A surface crowded with carboxylates is a difficult thing to recognize. Acidic side chains hold their water tightly, so a partner that covers them has to repay the lost hydration while also fitting the nonpolar groups scattered between them. The halobacterial output domain-containing protein from Halorubellus, rich in aspartate and glutamate, poses this problem to a nanobody (VHH). Every structure and every binding effect described here is computed rather than measured.

Target sequence, possibly one domain of the protein: MNAPSFEPTFDADDGRYHLECSWDGRDQPGLVVIQAVADVLGRDPLDLEPLQATVDVDALTKLLTRHETPSLLVTFEYADATVTIDRSGSVTIDPD

Starting nanobody: EVQLVESGGGLVQAGGSLRLSCVASGIAVDRTSLAWYRQPPGNERDWVATIQRDRTYYADSVKGRFTVSRDNAKNTLYLQMNSLEPEDTATYYCWDEFRQIWGQGTLVTVSS

Residues are numbered sequentially along each chain, not by an antibody scheme. Each trial is compared with the parent, the best design up to that point. The first parent is the starting nanobody, which has no reliably modelled position on the target.

Trial 1 combines Ser33Tyr in the binder's CDR1 with Glu97Arg in CDR3, and the variant ranks worse. It adds an aromatic ring and turns a negative charge positive, which might seem to suit an acidic target. Neither parent nor variant docks convincingly, however, so no contacts can explain the result, and the starting design stays.

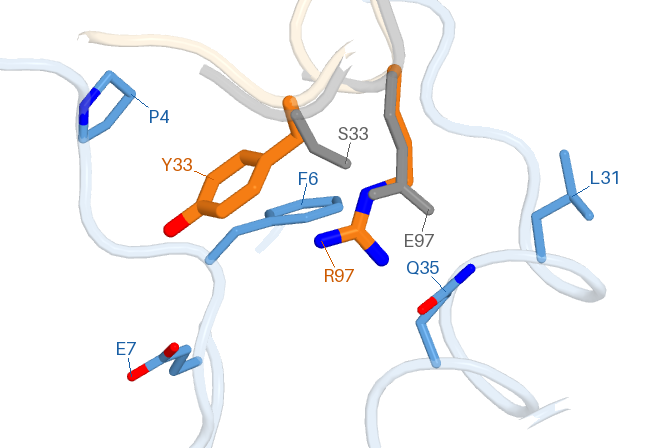
Ser33Tyr and Glu97Arg near target Pro4, Phe6, Glu7, Leu31 and Gln35, with the old binder laid onto the new pose and old side chains gray, new ones orange and target residues blue. The close-ups each come from a single predicted structure, whose polar contacts are dashed; only those that persist from model to model count as bonds in the text.

In trial 2, the CDR2 changes Thr50Gln and Tyr57Glu are predicted to weaken binding. One lengthens a polar side chain, and the other replaces a ring with a carboxylate. Extra negative charge could be unwelcome on this target, but the placement remains uncertain and the two effects cannot be separated. Both changes are dropped.

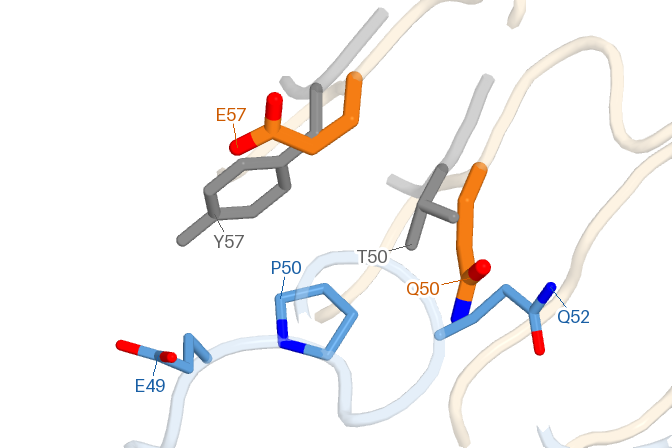
Thr50Gln and Tyr57Glu with target Glu49, Pro50 and Gln52.

Trial 3 makes the single CDR1 change Thr32Ser, which is expected to enhance affinity. The model now settles on a definite pose, in which Ser32 just grazes the target's Leu46. The change removes only a methyl group and keeps the hydroxyl, and so faint a contact does not account for the gain. The Ser32 design becomes the parent.

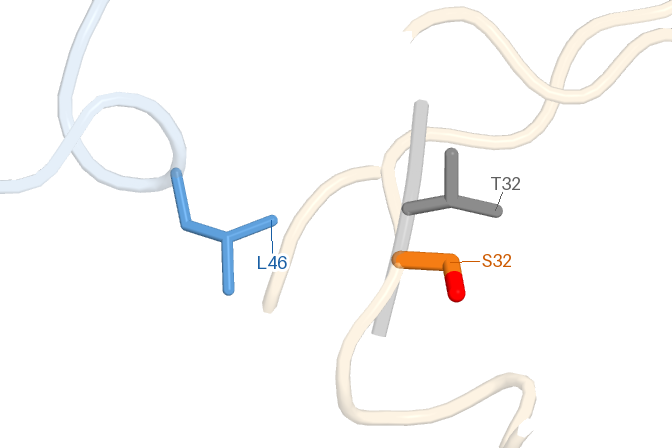
Thr32Ser beside target Leu46.

With Arg31Met in CDR1 and Arg53Ile in CDR2, trial 4 ranks far worse. In the parent, Arg31 only brushes the target's Leu46, whereas Arg53 lies against that leucine and forms salt bridges with target Asp44 and Asp47. Both replacements are nonpolar and cannot pair with a carboxylate, and the variant loses its defined pose. The contacts point toward position 53, although this pair alone cannot establish that. The parent keeps both arginines.

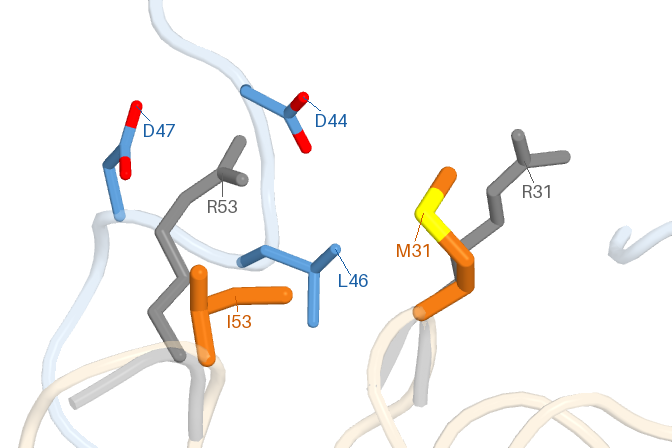
Arg31Met and Arg53Ile with target Asp44, Leu46 and Asp47, the variant laid onto the earlier design's pose.

Trial 5 enlarges a CDR2 ring through Tyr57Trp and is predicted to destabilize the complex. The parent's Tyr57 rests on target Glu49 and Pro50, a natural arrangement because aromatic faces stack well on proline rings. Tryptophan could in principle do the same, but this variant has no dependable pose, so the contacts leave the loss unexplained. Tyr57 stays in the parent.

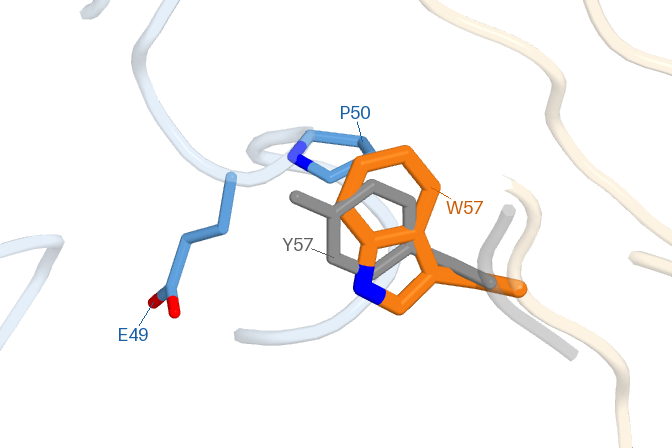
Tyr57Trp with target Glu49 and Pro50.

Arg53Ile is tested alone in trial 6 and is expected to reduce affinity greatly. The defined pose disappears again, so this change is sufficient for a loss like that of trial 4, and the effect of Met31 remains unknown. Arginine offers a hydrocarbon stem for the target's Leu46 and a charged tip for Asp44 and Asp47. Isoleucine offers only hydrocarbon, which probably leaves the aspartates without a partner. The change is discarded.

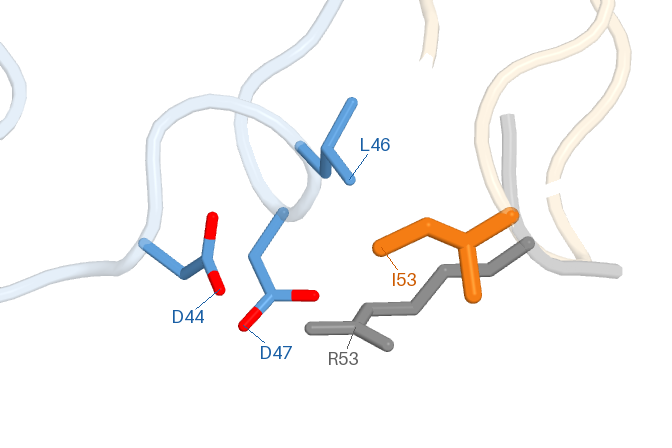
Arg53Ile with target Asp44, Leu46 and Asp47.

Trial 7 introduces Thr56Pro in CDR2, and the variant is predicted to bind more tightly. Neither residue makes lasting contact with the target, so the interface offers no direct explanation. Proline restricts the backbone and may help to hold the loop that carries binder residues 53 and 57 in a suitable shape, though that is an inference. Pro56 joins Ser32 in the new parent.

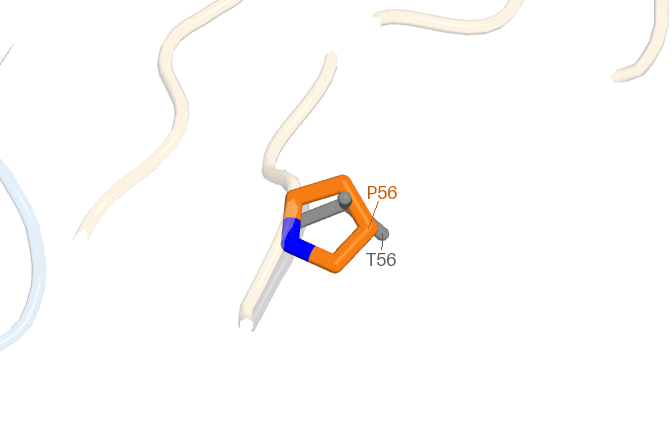
Thr56Pro, with no target residue close enough to be drawn.

In trial 8, Val29Ser in CDR1 accompanies Tyr57Trp in CDR2, and together they are predicted to strengthen binding. Position 29 has no persistent contact with the target before or after. Trp57 covers target Glu49 and Pro50, as the tyrosine does, while the binder's Arg55 gives up a hydrogen bond to the backbone of target Leu46. The larger ring may cover the proline better, but neither change can be credited alone. The contrast with trial 5 suggests that Ser29, Pro56 or both alter how tryptophan is accommodated, or that Ser29 supplies the gain. Both changes are carried forward.

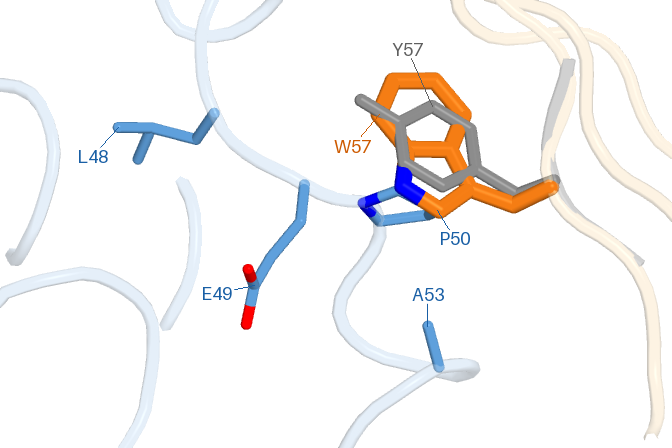
Tyr57Trp with target Leu48, Glu49, Pro50 and Ala53.

Trial 9 places Ser32Arg in CDR1 and ranks worse. Like the serine, the arginine makes only glancing contact with the target's Leu46, and it gains no salt bridge. A long, charged side chain may be costly to accommodate where it finds no partner, even on an acidic protein. Ser32 is retained.

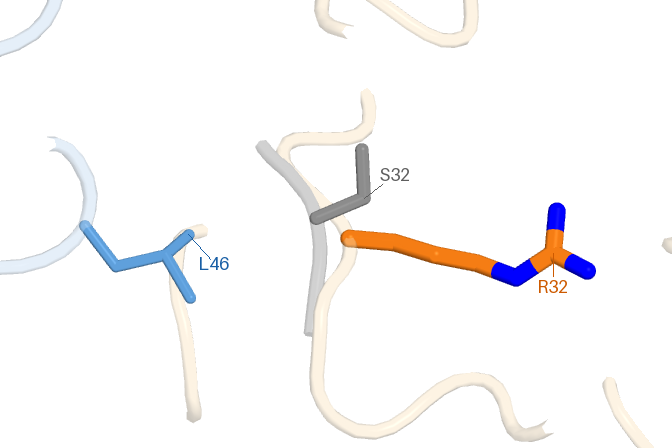
Ser32Arg beside target Leu46.

Arg53Ser in CDR2 and Phe98Ile in CDR3, paired in trial 10, are predicted to weaken binding severely. In the parent, Phe98 presses against target Pro45 and Leu46, while Arg53 meets the same leucine and pairs with Asp44 and Asp47. The variant removes both the ring and the charge from this patch and can no longer be placed reliably. Either change could contribute, and neither is kept.

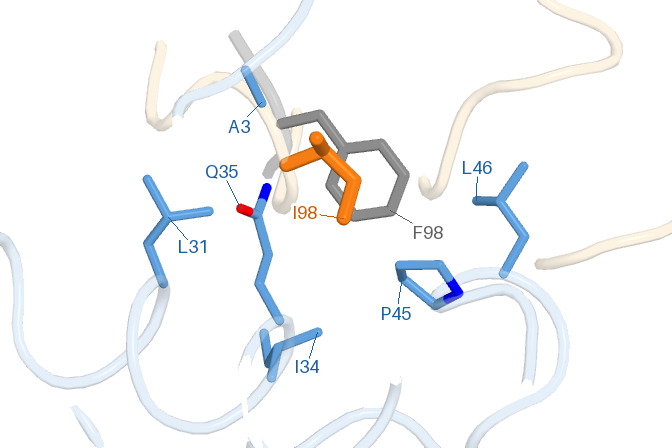
Phe98Ile with target Ala3, Leu31, Ile34, Gln35, Pro45 and Leu46.

Trial 11 joins Arg31Phe in CDR1 to Phe98Val in CDR3, and the design is predicted to bind much more weakly. In the current parent, Arg31 forms a salt bridge with target Asp44 and leans on Leu46, whereas Phe31 holds no steady contact. Val98 loses the packing against target Pro45 and Leu46 and merely skims Leu31.

The effects spread to other binder residues. Ser32 now rests on the target's Leu46, but Gln52 loses its packing on that leucine and Glu97 parts from target Ile34. This suggests a shifted interface, for which neither change can be singled out. The parent stands.

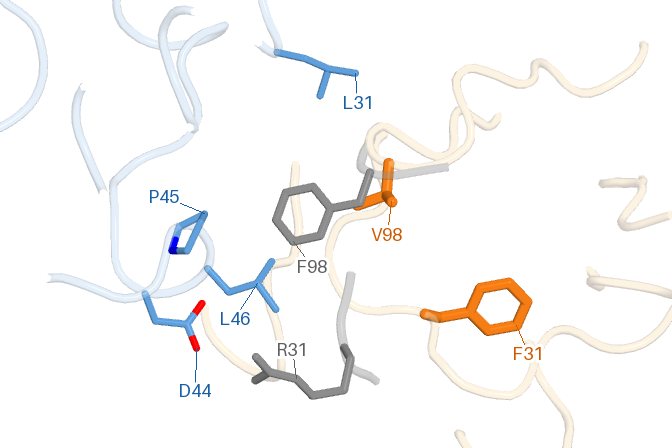
Arg31Phe and Phe98Val with target Leu31, Asp44, Pro45 and Leu46.

In trial 12, Arg53Asn in CDR2 is expected to reduce affinity. Asparagine keeps the packing against target Leu46 and forms hydrogen bonds to that residue's backbone and to Asp47, but the salt bridges with Asp44 and Asp47 are gone. The loss is milder than with isoleucine in an earlier parent. A neutral amide seems to satisfy part of this polar site without replacing the charge, so Arg53 remains.

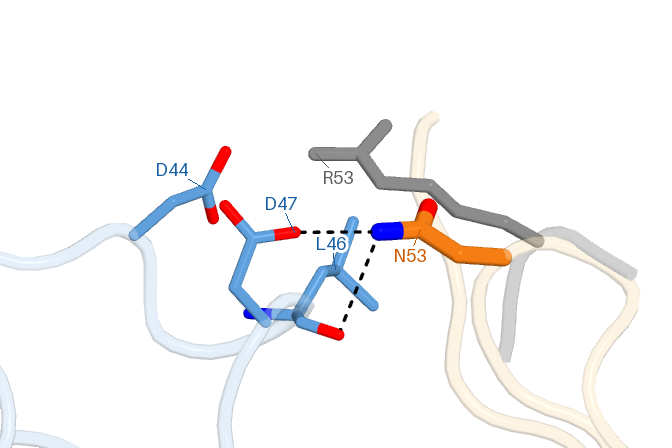
Arg53Asn with target Asp44, Leu46 and Asp47.

Trial 13 isolates Arg53Ser, which ranks worse. Serine forms a hydrogen bond to the backbone of target Leu46, but it retains neither the salt bridges nor the packing on the leucine. The pose survives and the loss is smaller than in trial 10, implying that Phe98Ile adds a cost of its own there. The parent is unchanged.

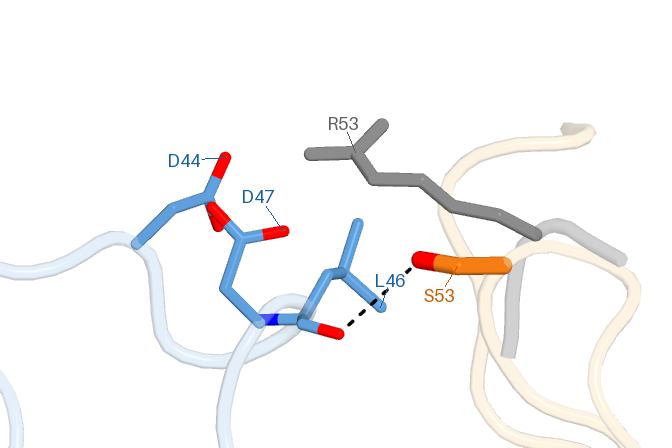
Arg53Ser with target Asp44, Leu46 and Asp47.

Trial 14 restores the original CDR1 residue through Ser32Thr, and predicted affinity is essentially unchanged. Both side chains sit at the fringe of the target's Leu46. The advantage of serine in trial 3 therefore appears to depend on the surrounding sequence, and the methyl group is tolerated in this background. Ser32 stays.

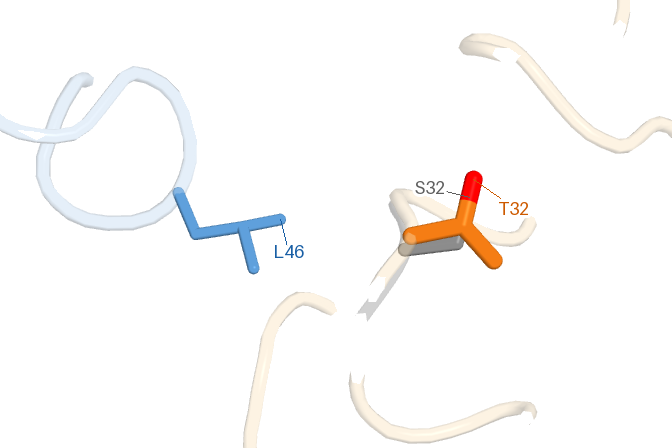
Ser32Thr beside target Leu46.

Trial 15 combines Arg53Ser with Trp57Tyr, both in CDR2, and is predicted to destabilize the complex greatly. The parent engages target Asp44, Leu46 and Asp47 through Arg53, and Glu49 and Pro50 through Trp57, but the variant finds no settled pose. Since Arg53Ser alone keeps a pose and costs less, tryptophan appears to support the complex better than tyrosine in this background, at least when the arginine is absent. Both changes are set aside.

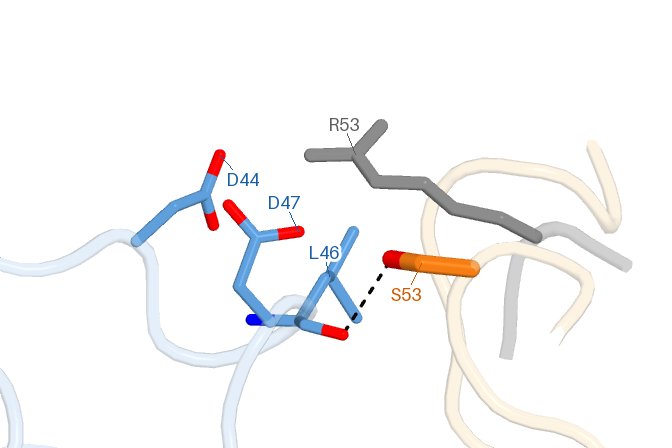
Arg53Ser with target Asp44, Leu46 and Asp47.

Arg31Lys, in trial 16, ranks about level with the parent. Lysine preserves the positive charge in CDR1, but it loses the salt bridge with target Asp44 and only grazes Leu46. That particular bridge thus seems dispensable, perhaps because Arg53 is still there to pair with the aspartate, or because a nearby positive charge is enough. Arg31 is kept.

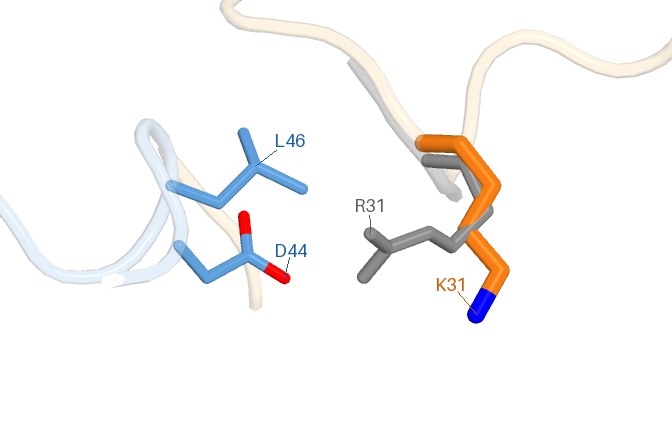
Arg31Lys with target Asp44 and Leu46.

In trial 17, Phe98Leu in CDR3 is predicted to weaken binding. Leucine lies against target Pro45 and Leu46 just as phenylalanine does, so the contact partners do not explain the difference. A broad, flat ring probably covers this patch more fully than a branched aliphatic group, a reading consistent with the isoleucine and valine variants. Phe98 is retained.

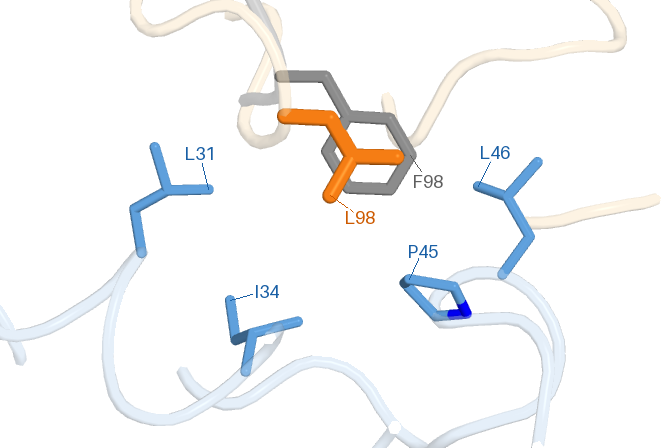
Phe98Leu with target Leu31, Ile34, Pro45 and Leu46.

The best design overall is the one from trial 8, carrying Val29Ser, Thr32Ser, Thr56Pro and Tyr57Trp. It ranks far better than the starting nanobody, and its interface is predicted with confidence.

Final nanobody: EVQLVESGGGLVQAGGSLRLSCVASGIASDRSSLAWYRQPPGNERDWVATIQRDRPWYADSVKGRFTVSRDNAKNTLYLQMNSLEPEDTATYYCWDEFRQIWGQGTLVTVSS

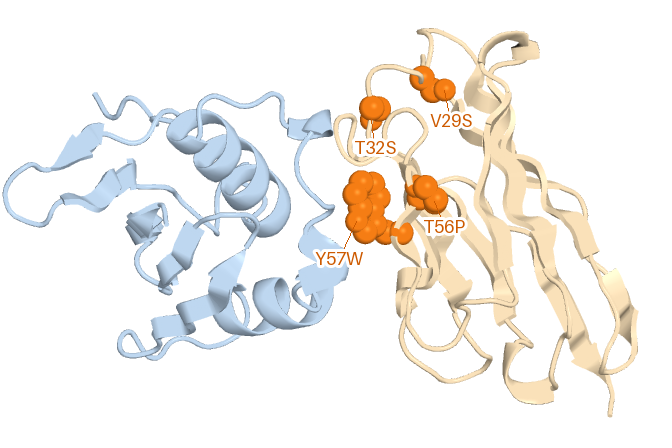
The whole final complex, with the target pale blue, the binder pale orange and the side chains that differ from the start as orange spheres.

The predictions favor a binder that surrounds the target's Leu46 while pairing with the aspartates on either side. Arginine at binder position 53 does both, and it is the best supported requirement. Phenylalanine is favored at 98, against target Pro45 and Leu46. At 57 the preference is an aromatic ring over target Glu49 and Pro50, with tryptophan favored only in the company of Ser29 and Pro56. Position 31 accepts arginine or lysine, and position 32 suits a small hydroxyl-bearing residue.

Other modelled contacts complete the interface, although none is tested in isolation. The binder's Gln52 hydrogen-bonds to the backbone of target Leu46 and Leu48 and, with Thr50, lies against Pro50. In CDR3, Glu97 meets target Ile34, and Gln100 meets Gln28 and Leu31. From the framework, Tyr37 and Trp47 cover the target's Gln52, with Trp47 also reaching Ala53, while Glu44 and Arg45 form salt bridges with target Lys62 and Asp58, respectively.

The predictions disfavor uncharged replacements at binder position 53, especially isoleucine, along with aliphatic side chains at 98 and arginine at 32. On this acidic surface, they favor positive charge placed where it meets carboxylates, flanked by aromatic rings that cover the target's prolines and Leu46.